How can a small helical protein hold on to a surface where tyrosine and histidine rings mingle with methionines and positively charged arginines? It must cover nonpolar atoms without leaving polar groups unpartnered. That is the chemical problem at this site on protein-glutamine gamma-glutamyltransferase from Bacillaceae.

Target sequence: MGNEMIQIAGRPYQNLNSLNLDNLENGIANKMADANTVYSYPSQKDFLFELRYRKHMIESSKQMSEGKAVFTTFAYAACNPACWNLTGAGGFMLKDGVNPSDAITDIFTNSQQYAFECATACVILFYHAVLKTISRPDFNRLFQNLYLYSWHTDPDLGLHTFYGDHILPGDVVYFSNPDYSQENPWYRGENAVLMEDGRYFGHGLGIMTGDEIIDFLNEMRREGSSQPAYLTNLITRLSFNSTAGYGVSQWSRQKKHHWVAHHNKDSISRMRYQRYLYKGHSSQR

Starting binder, 66 residues in two helices: MKELKKERRFLRRWIRSTKRSIRDLRAEFPGSKDPQVLEYLEFLLEDLAELQINLRDVEEEIARRQ

Predicted starting complex, target first:
């Protein structure tokens, strides 16, 4: 197995077997080892942290897929009012006195009370995977004032986007649909988590191959379109500078872009929809 | 009211962050004609416009309740 692309403390790491990794963690480590880019960590602890986080990202994606949370637009967003205040934009603002860890967990344990769109789904997965990886006291200390709305995140989450051609399980990627039908603007694209088996989880679509996602998005194009949907080179990951404690994340060595913001942007906000109804206009949009 | 003022603070902060992302993307790929870069820039600009509308809505609601 080629492991020269994994470096710990500046040295090639050649003995993955000594780490007692489970099958999923081994699969991720092997993809890193076979990459055409270097994955460098200041310590073995930092490397293991990333593997465990990525495992939890995949497990959280499966839990969301199997749960009852509904895909919807910001106009129809819903949350458990015991944990969250629903804002005029359709976001979920953490209620005063509620622990962030409890509120994030609630999205999975009481999933029938939640409805959100795909960018918010990705952010929820990022928070939940981190929660499963670090202690609850550390999570609650780092993320005291959560607001879940599209790609908005606490800076300590370390969310960043860059162009790349090597994806790992637990990464979020973006499928673009340039010729999408304006009747279904939420299919302008799809944010999806790469799963351990090479399929993708998209909130609202489920777990599919990349070709299945592309075929689905192509069906959502306007009449007469010939420009196909496609997988972009955008990758969204976490940097673990805050969540891993002392480590500088391998991802901080790659060029960074700000957050991925590919979602149903033509959807009216909850507040504007309610104001439209108040002024006597039709709600047929 | 306290919830609206919290939302205003988050929106202001996120608008600053989005403006920084736009600046950084333009600096990384100056004059780029790459369709993916242009599409991503378009999405960031659209997000900024949506955030500014949301901020205006929140500010108007705060003013109306005062």
């Amino acid at each position: 197995m080629g492991n020269e692309m994994i470096q710990i403390a500046g040295r090639p790491y050649q003995n993955l077997n000594s780490l007692n990794l489970d099958n999923l963690e081994n699969g991720i480590a092997n993809k890193m080892a076979d990459a055409n880019t270097v994955y460098s960590y200041p310590s073995q602890k930092d490397f293991l942290f990333e593997l465990r986080y990525r495992k939890h990202m995949i497990e959280s994606s499966k839990q969301m897929s199997e749960g009852k949370a509904v895909f919807t637009t910001f106009a129809y967003a819903a949350c458990n009012p015991a944990c969250w205040n629903l804002t005029g934009a359709g976001g979920f603002m953490l209620k005063d006195g509620v622990n962030p860890s409890d509120a994030i967990t609630d999205i999975f344990t009481n999933s029938q009370q939640y409805a959100f769109e795909c960018a918010t789904a990705c952010v929820i997965l990022f928070y939940h995977a981190v929660l499963k990886t670090i202690s609850r006291p550390d999570f609650n200390r780092l993320f005291q004032n959560l607001y879940l709305y599209s790609w908005h995140t606490d800076p300590d989450l370390g969310l960043h986007t860059f162009y790349g051609d090597h994806i790992l399980p637990g990464d979020v990627v973006y499928f673009s649909n340039p010729d999408y039908s304006q009747e279904n603007p939420w299919y302008r694209g799809e944010n999806a988590v790469l799963m351990e088996d090479g399929r993708y989880f998209g909130h609202g679509l489920g777990i599919m191959t990349g070709d299945e996602i592309i075929d689905f998005l192509n069906e959502m194009r306007r009449e007469g379109s010939s420009q196909p949907a496609y997988l972009t080179n955008l990758i969204t990951r976490l940097s673990f500078n805050s969540t891993a404690g002392y480590g500088v994340s391998q991802w901080s060595r790659q060029k960074k872009h700000h957050w991925v913001a590919h979602h149903n942007k033509d959807s009216i906000s909850r507040m504007r929809y309610q104001r439209y109804l108040y002024k006597g206009h039709s709600s047929q949009r | 009211m306290k919830e609206l003022k919290k939302e205003r603070r988050f929106l202001r902060r996120w608008i600053r962050s989005t403006k920084r992302s736009i600046r950084d993307l333009r600096a990384e790929f100056p004059g780029s004609k790459d369709p993916q870069v242009l599409e991503y820039l378009e999405f960031l600009l659209e997000d900024l416009a949506e955030l500014q509308i949301n901020l205006r809505d929140v500010e108007e609601e705060i003013a109306r309740r005062q």

All structures and effects described here come from computation, not from experiment. Each candidate changes the binder and is compared with the running best, initially the starting design.

Problem: What does F29T+E39T do, in the connecting loop and helix 2?

Solution: It is predicted to destabilize the complex greatly. Binder Phe29 rests against target Tyr163, and binder Glu39 hydrogen-bonds to target Ser176. The threonines keep neither contact, probably for lack of reach, and either loss could be responsible.

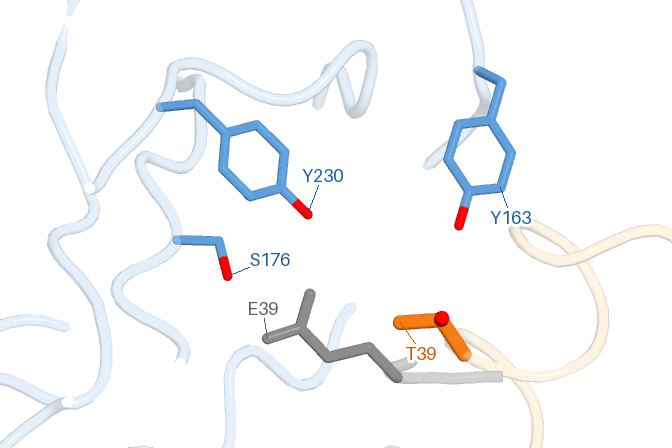
E39T near target Tyr163, Ser176 and Tyr230, with the old side chain gray, the new one orange and target residues blue. Only one of the repeated predictions is pictured each time, with dashes for its possible hydrogen bonds; some don't hold up in repeat predictions, and the text doesn't count them.

Problem: How does L25M+Y40I fare, with a change in each helix?

Solution: A weaker binder is expected. The new Met25 reaches target His257, but Ile40 gives up the tyrosine's packing against target Leu234 and Val260 and its hydrogen bond to the Trp259 backbone. The losses seem to outweigh the gain.

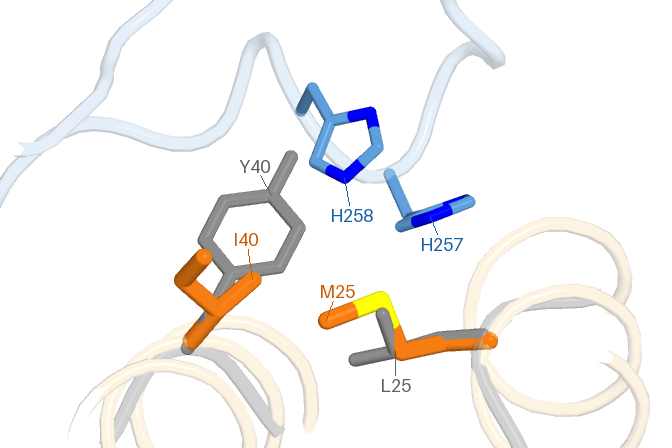
Y40I and L25M near target His257 and His258, with the old binder overlaid on the new pose.

Problem: What follows from F43S+D47V, midway along helix 2?

Solution: The pair is predicted to be damaging. Binder Phe43 lies against target Tyr174, Arg188 and His262. The serine instead touches target Trp259 and the valine meets Val260, apparently a poor exchange for the ring's packing.

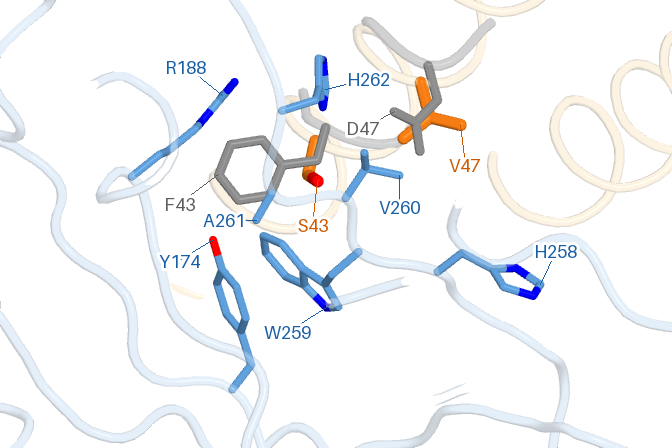
F43S and D47V beside target Tyr174, Arg188, Trp259, Val260 and His262.

Problem: What happens when E7L removes a charge early in helix 1?

Solution: The candidate is expected to be a much weaker binder. Leucine retains the glutamate's contact with target Thr87 but trades Met93 for Tyr147. Nonpolar packing alone seems unable to replace glutamate here.

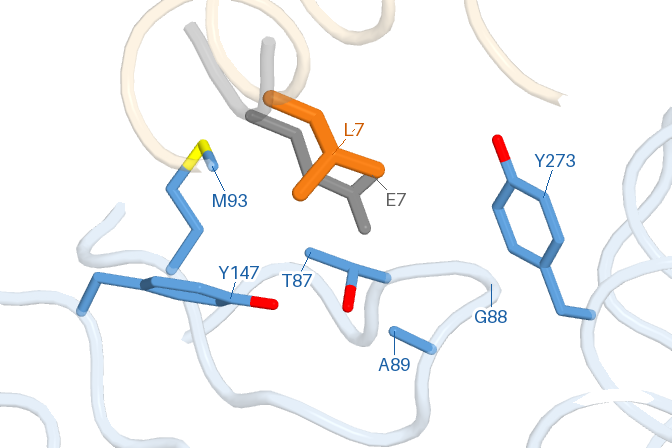
E7L among target Thr87, Met93 and Tyr147.

Problem: How does E50W in helix 2 affect the complex?

Solution: Strong destabilization is predicted. Tryptophan reaches target Phe74, but the hydrogen bonds from binder Glu50 and Asn54 to target Tyr149 disappear. The bulky ring probably disrupts this polar arrangement.

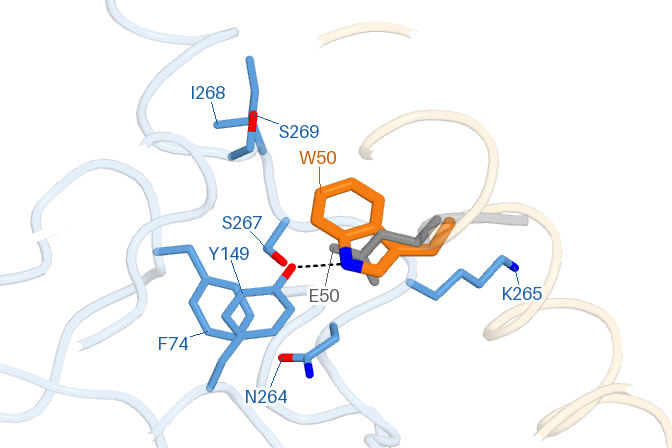
E50W with target Phe74 and Tyr149.

Problem: What comes of Q36L+E60R, at opposite ends of helix 2?

Solution: These changes are predicted to destabilize the complex. Binder Gln36 fits against target Tyr230, Thr232 and Asn233 and hydrogen-bonds to the Asn233 backbone, whereas leucine touches only target Tyr163. Reversing the charge of binder Glu60 also removes its salt bridge to target Arg275. Either could explain the result.

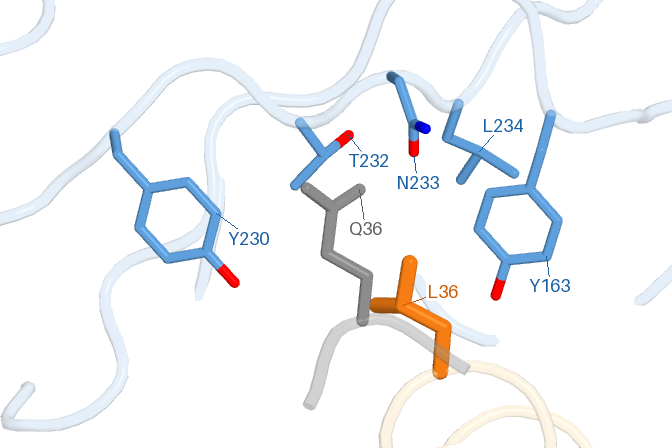
Q36L near target Tyr163, Tyr230, Thr232 and Asn233.

Problem: How does P35R+Y40Q fare, early in helix 2?

Solution: It is predicted to stabilize the complex and becomes the running best. Where proline has no lasting contact, binder Arg35 lies along target Tyr230 and hydrogen-bonds to it. Binder Gln40 keeps the packing against target Leu234, and binder Gln36 gains a hydrogen bond to target Asn233. These gains may offset losing the tyrosine ring, though neither change is tested alone.

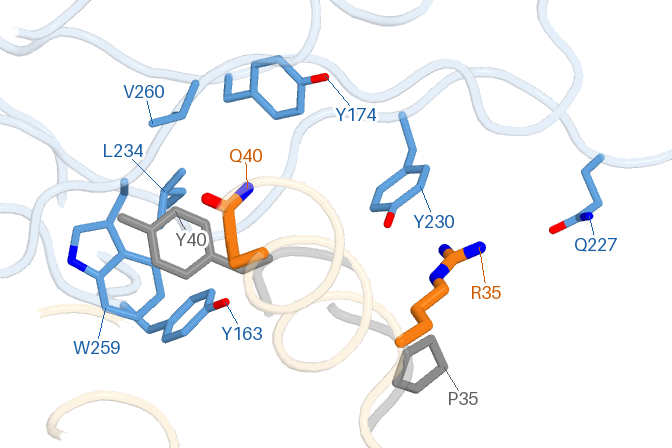
Y40Q and P35R near target Tyr230, Leu234, Trp259 and Val260.

Problem: What is the effect of F43A on this new running best?

Solution: Binding is expected to weaken. Binder Phe43 here covers target Tyr174, Arg188, Ala261 and His262, while alanine only grazes Arg188. This isolated change suggests that the patch needs filling.

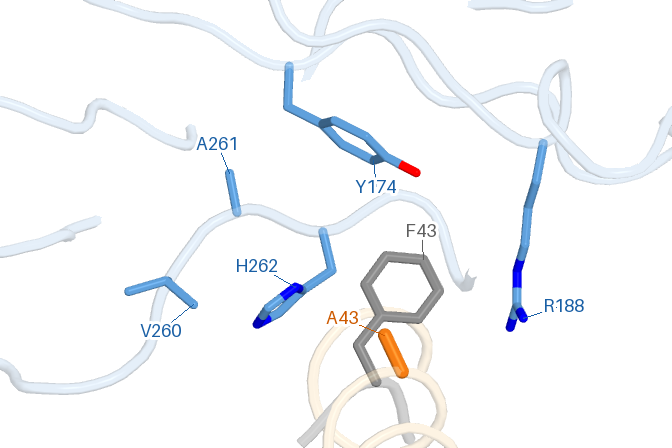
F43A facing target Tyr174, Arg188, Ala261 and His262.

Problem: What does R64M do, near the end of helix 2?

Solution: It is predicted to be tolerated, with little effect, and is not kept. Neither side chain makes lasting contact with the target.

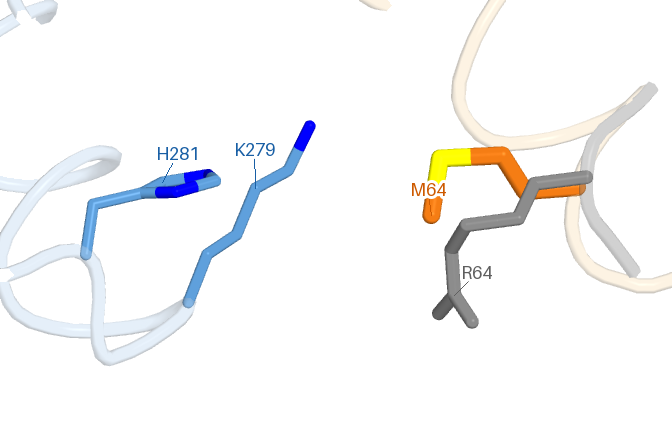
R64M with target Lys279 and His281.

Problem: What happens when F43N puts an amide in helix 2?

Solution: The change is predicted to be damaging. Asparagine hydrogen-bonds to target Arg188 but abandons Tyr174, Ala261 and His262, and binder Glu42 loses its salt bridge to that arginine. A hydrogen bond apparently cannot make up for broad nonpolar contact.

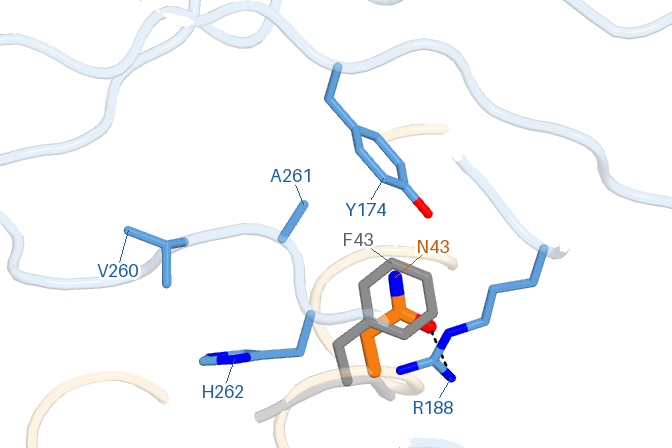
F43N beside target Tyr174, Arg188, Ala261 and His262.

Problem: How does F10H+L44M compare, with a change in each helix?

Solution: This candidate is expected to be a stronger binder and becomes the running best. Binder His10 still sits against target Met93 and Tyr147, and adds hydrogen bonds to target His152 and the Asn145 backbone. Binder Met44, like leucine, only brushes target Trp259. A polar ring plausibly suits this mixed patch, but the two contributions are not separated.

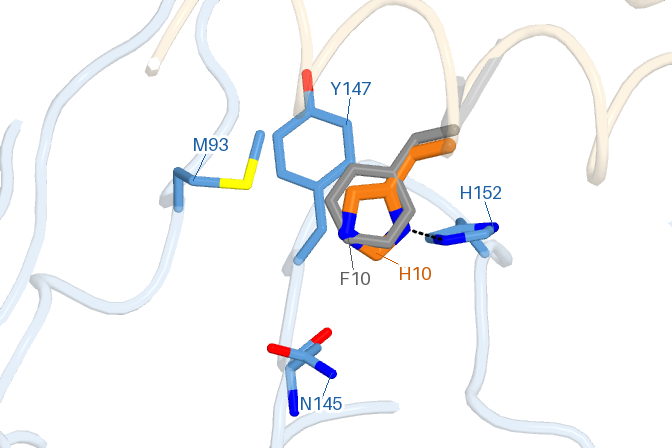
F10H among target Met93, Asn145, Tyr147 and His152.

Problem: What follows when E7D shortens an acid in helix 1?

Solution: It is predicted to be severely damaging. Contact with target Thr87 persists, but binder Glu3 loses its hydrogen bond to target Asn85, as does binder His10 to the target Asn145 backbone. Together with E7L, this suggests that both length and polarity matter.

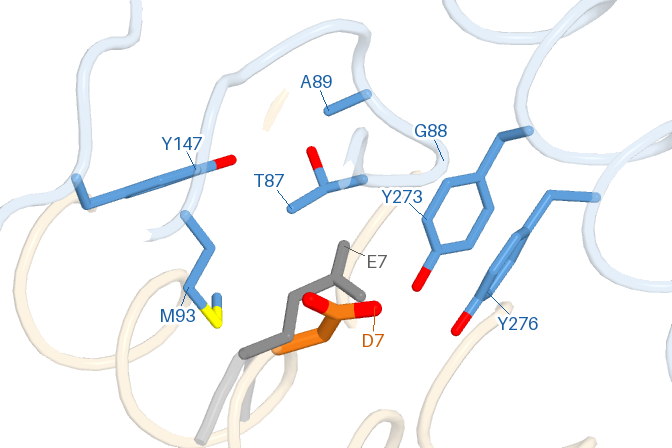
E7D near target Thr87, Met93 and Tyr147.

Problem: What does W14F do, midway along helix 1?

Solution: The change is predicted to be advantageous and joins the running best. Tryptophan spans target Tyr149 through His152, whereas phenylalanine settles against Tyr147 and His152. Binder Glu3 and Glu7 gain contact with target Met93, although binder His10 loses its hydrogen bond to target His152. The smaller ring may let the helix seat more closely.

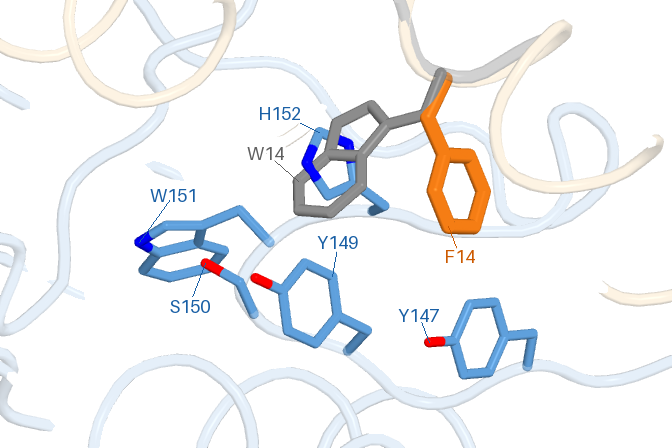
W14F beside target Tyr147, Tyr149 and His152.

Problem: How does D57N+R64Q fare, late in helix 2?

Solution: Predicted stability is about unchanged, and the running best stays. Binder Asn57 remains against target Met271 and replaces the salt bridge to target Arg275 with a hydrogen bond, which may compensate. Binder position 64 still has no steady partner.

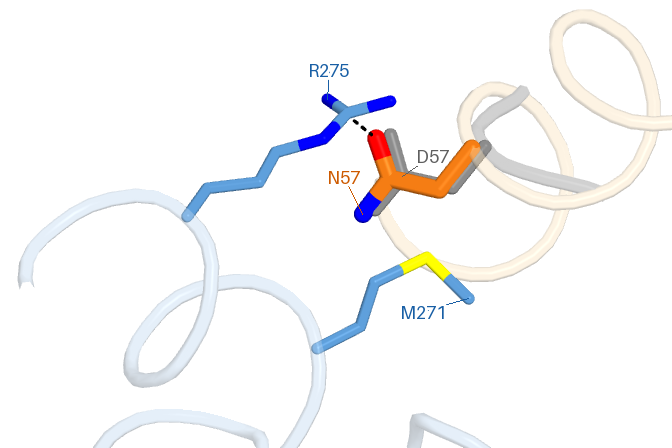
D57N with target Met271 and Arg275.

Problem: What comes of F14S+E46Q, across the two helices?

Solution: A far weaker binder is expected. Serine keeps contact with target His152 but loses Tyr147. Binder Gln46 touches target Lys265, and the salt bridges from binder Glu46 and Glu42 to target Arg188 vanish. Lost packing and lost charge pairing may both contribute.

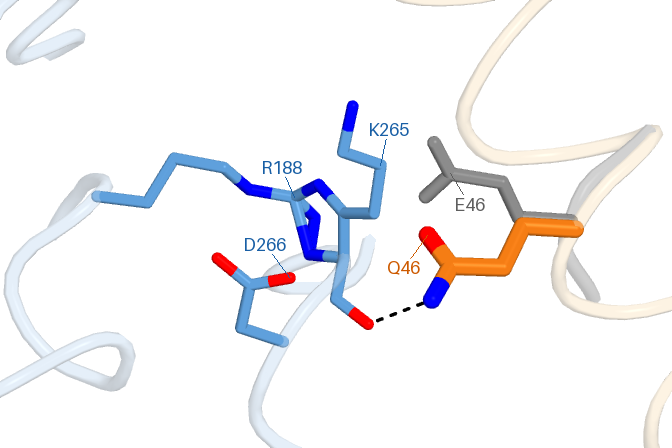
E46Q near target Arg188, Lys265 and Asp266.

Problem: What is the effect of F43L+R64T in helix 2?

Solution: The pair is predicted to be tolerated, with no clear gain, and is not kept. Leucine covers target Tyr174, Arg188, Ala261 and His262, while threonine has no lasting contact. Binder position 43 therefore appears to need hydrophobic bulk more than aromaticity.

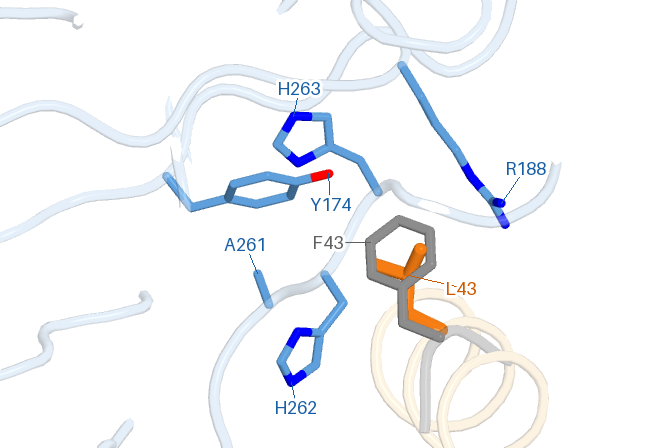
F43L facing target Tyr174, Arg188, Ala261 and His262.

The overall best design carries F10H+W14F+P35R+Y40Q+L44M. Its interface is confidently modelled, and it is expected to be a much stronger binder than the starting design.

Final sequence: MKELKKERRHLRRFIRSTKRSIRDLRAEFPGSKDRQVLEQLEFMLEDLAELQINLRDVEEEIARRQ

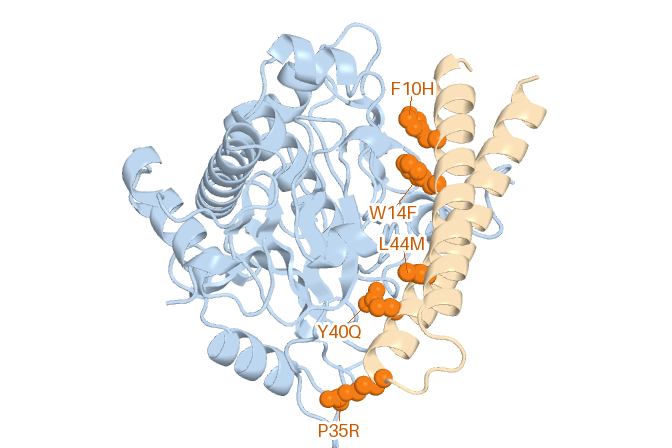
The final complex, with the target pale blue, the binder pale orange and side chains that differ from the start as orange spheres.

On binder helix 1, the predictions favor glutamate at position 7, against target Thr87 and Met93, and phenylalanine over tryptophan at 14, against target Tyr147 and His152. Histidine at 10, which both packs and hydrogen-bonds, is favored in combination with methionine at 44.

On helix 2, they favor a sizeable hydrophobic side chain at 43, phenylalanine or leucine, over target Tyr174, Arg188 and His262. Paired changes give less direct support for arginine at 35 with glutamine at 40, for glutamine at 36 near target Tyr230 and Asn233, and for acids facing target Arg188. Binder position 64 appears free to vary.

The predictions argue against small or polar residues at binder position 43, leucine or aspartate at 7, and tryptophan in place of glutamate at 50. Overall, they favor side chains that fit each patch in size while preserving the polar contacts around it.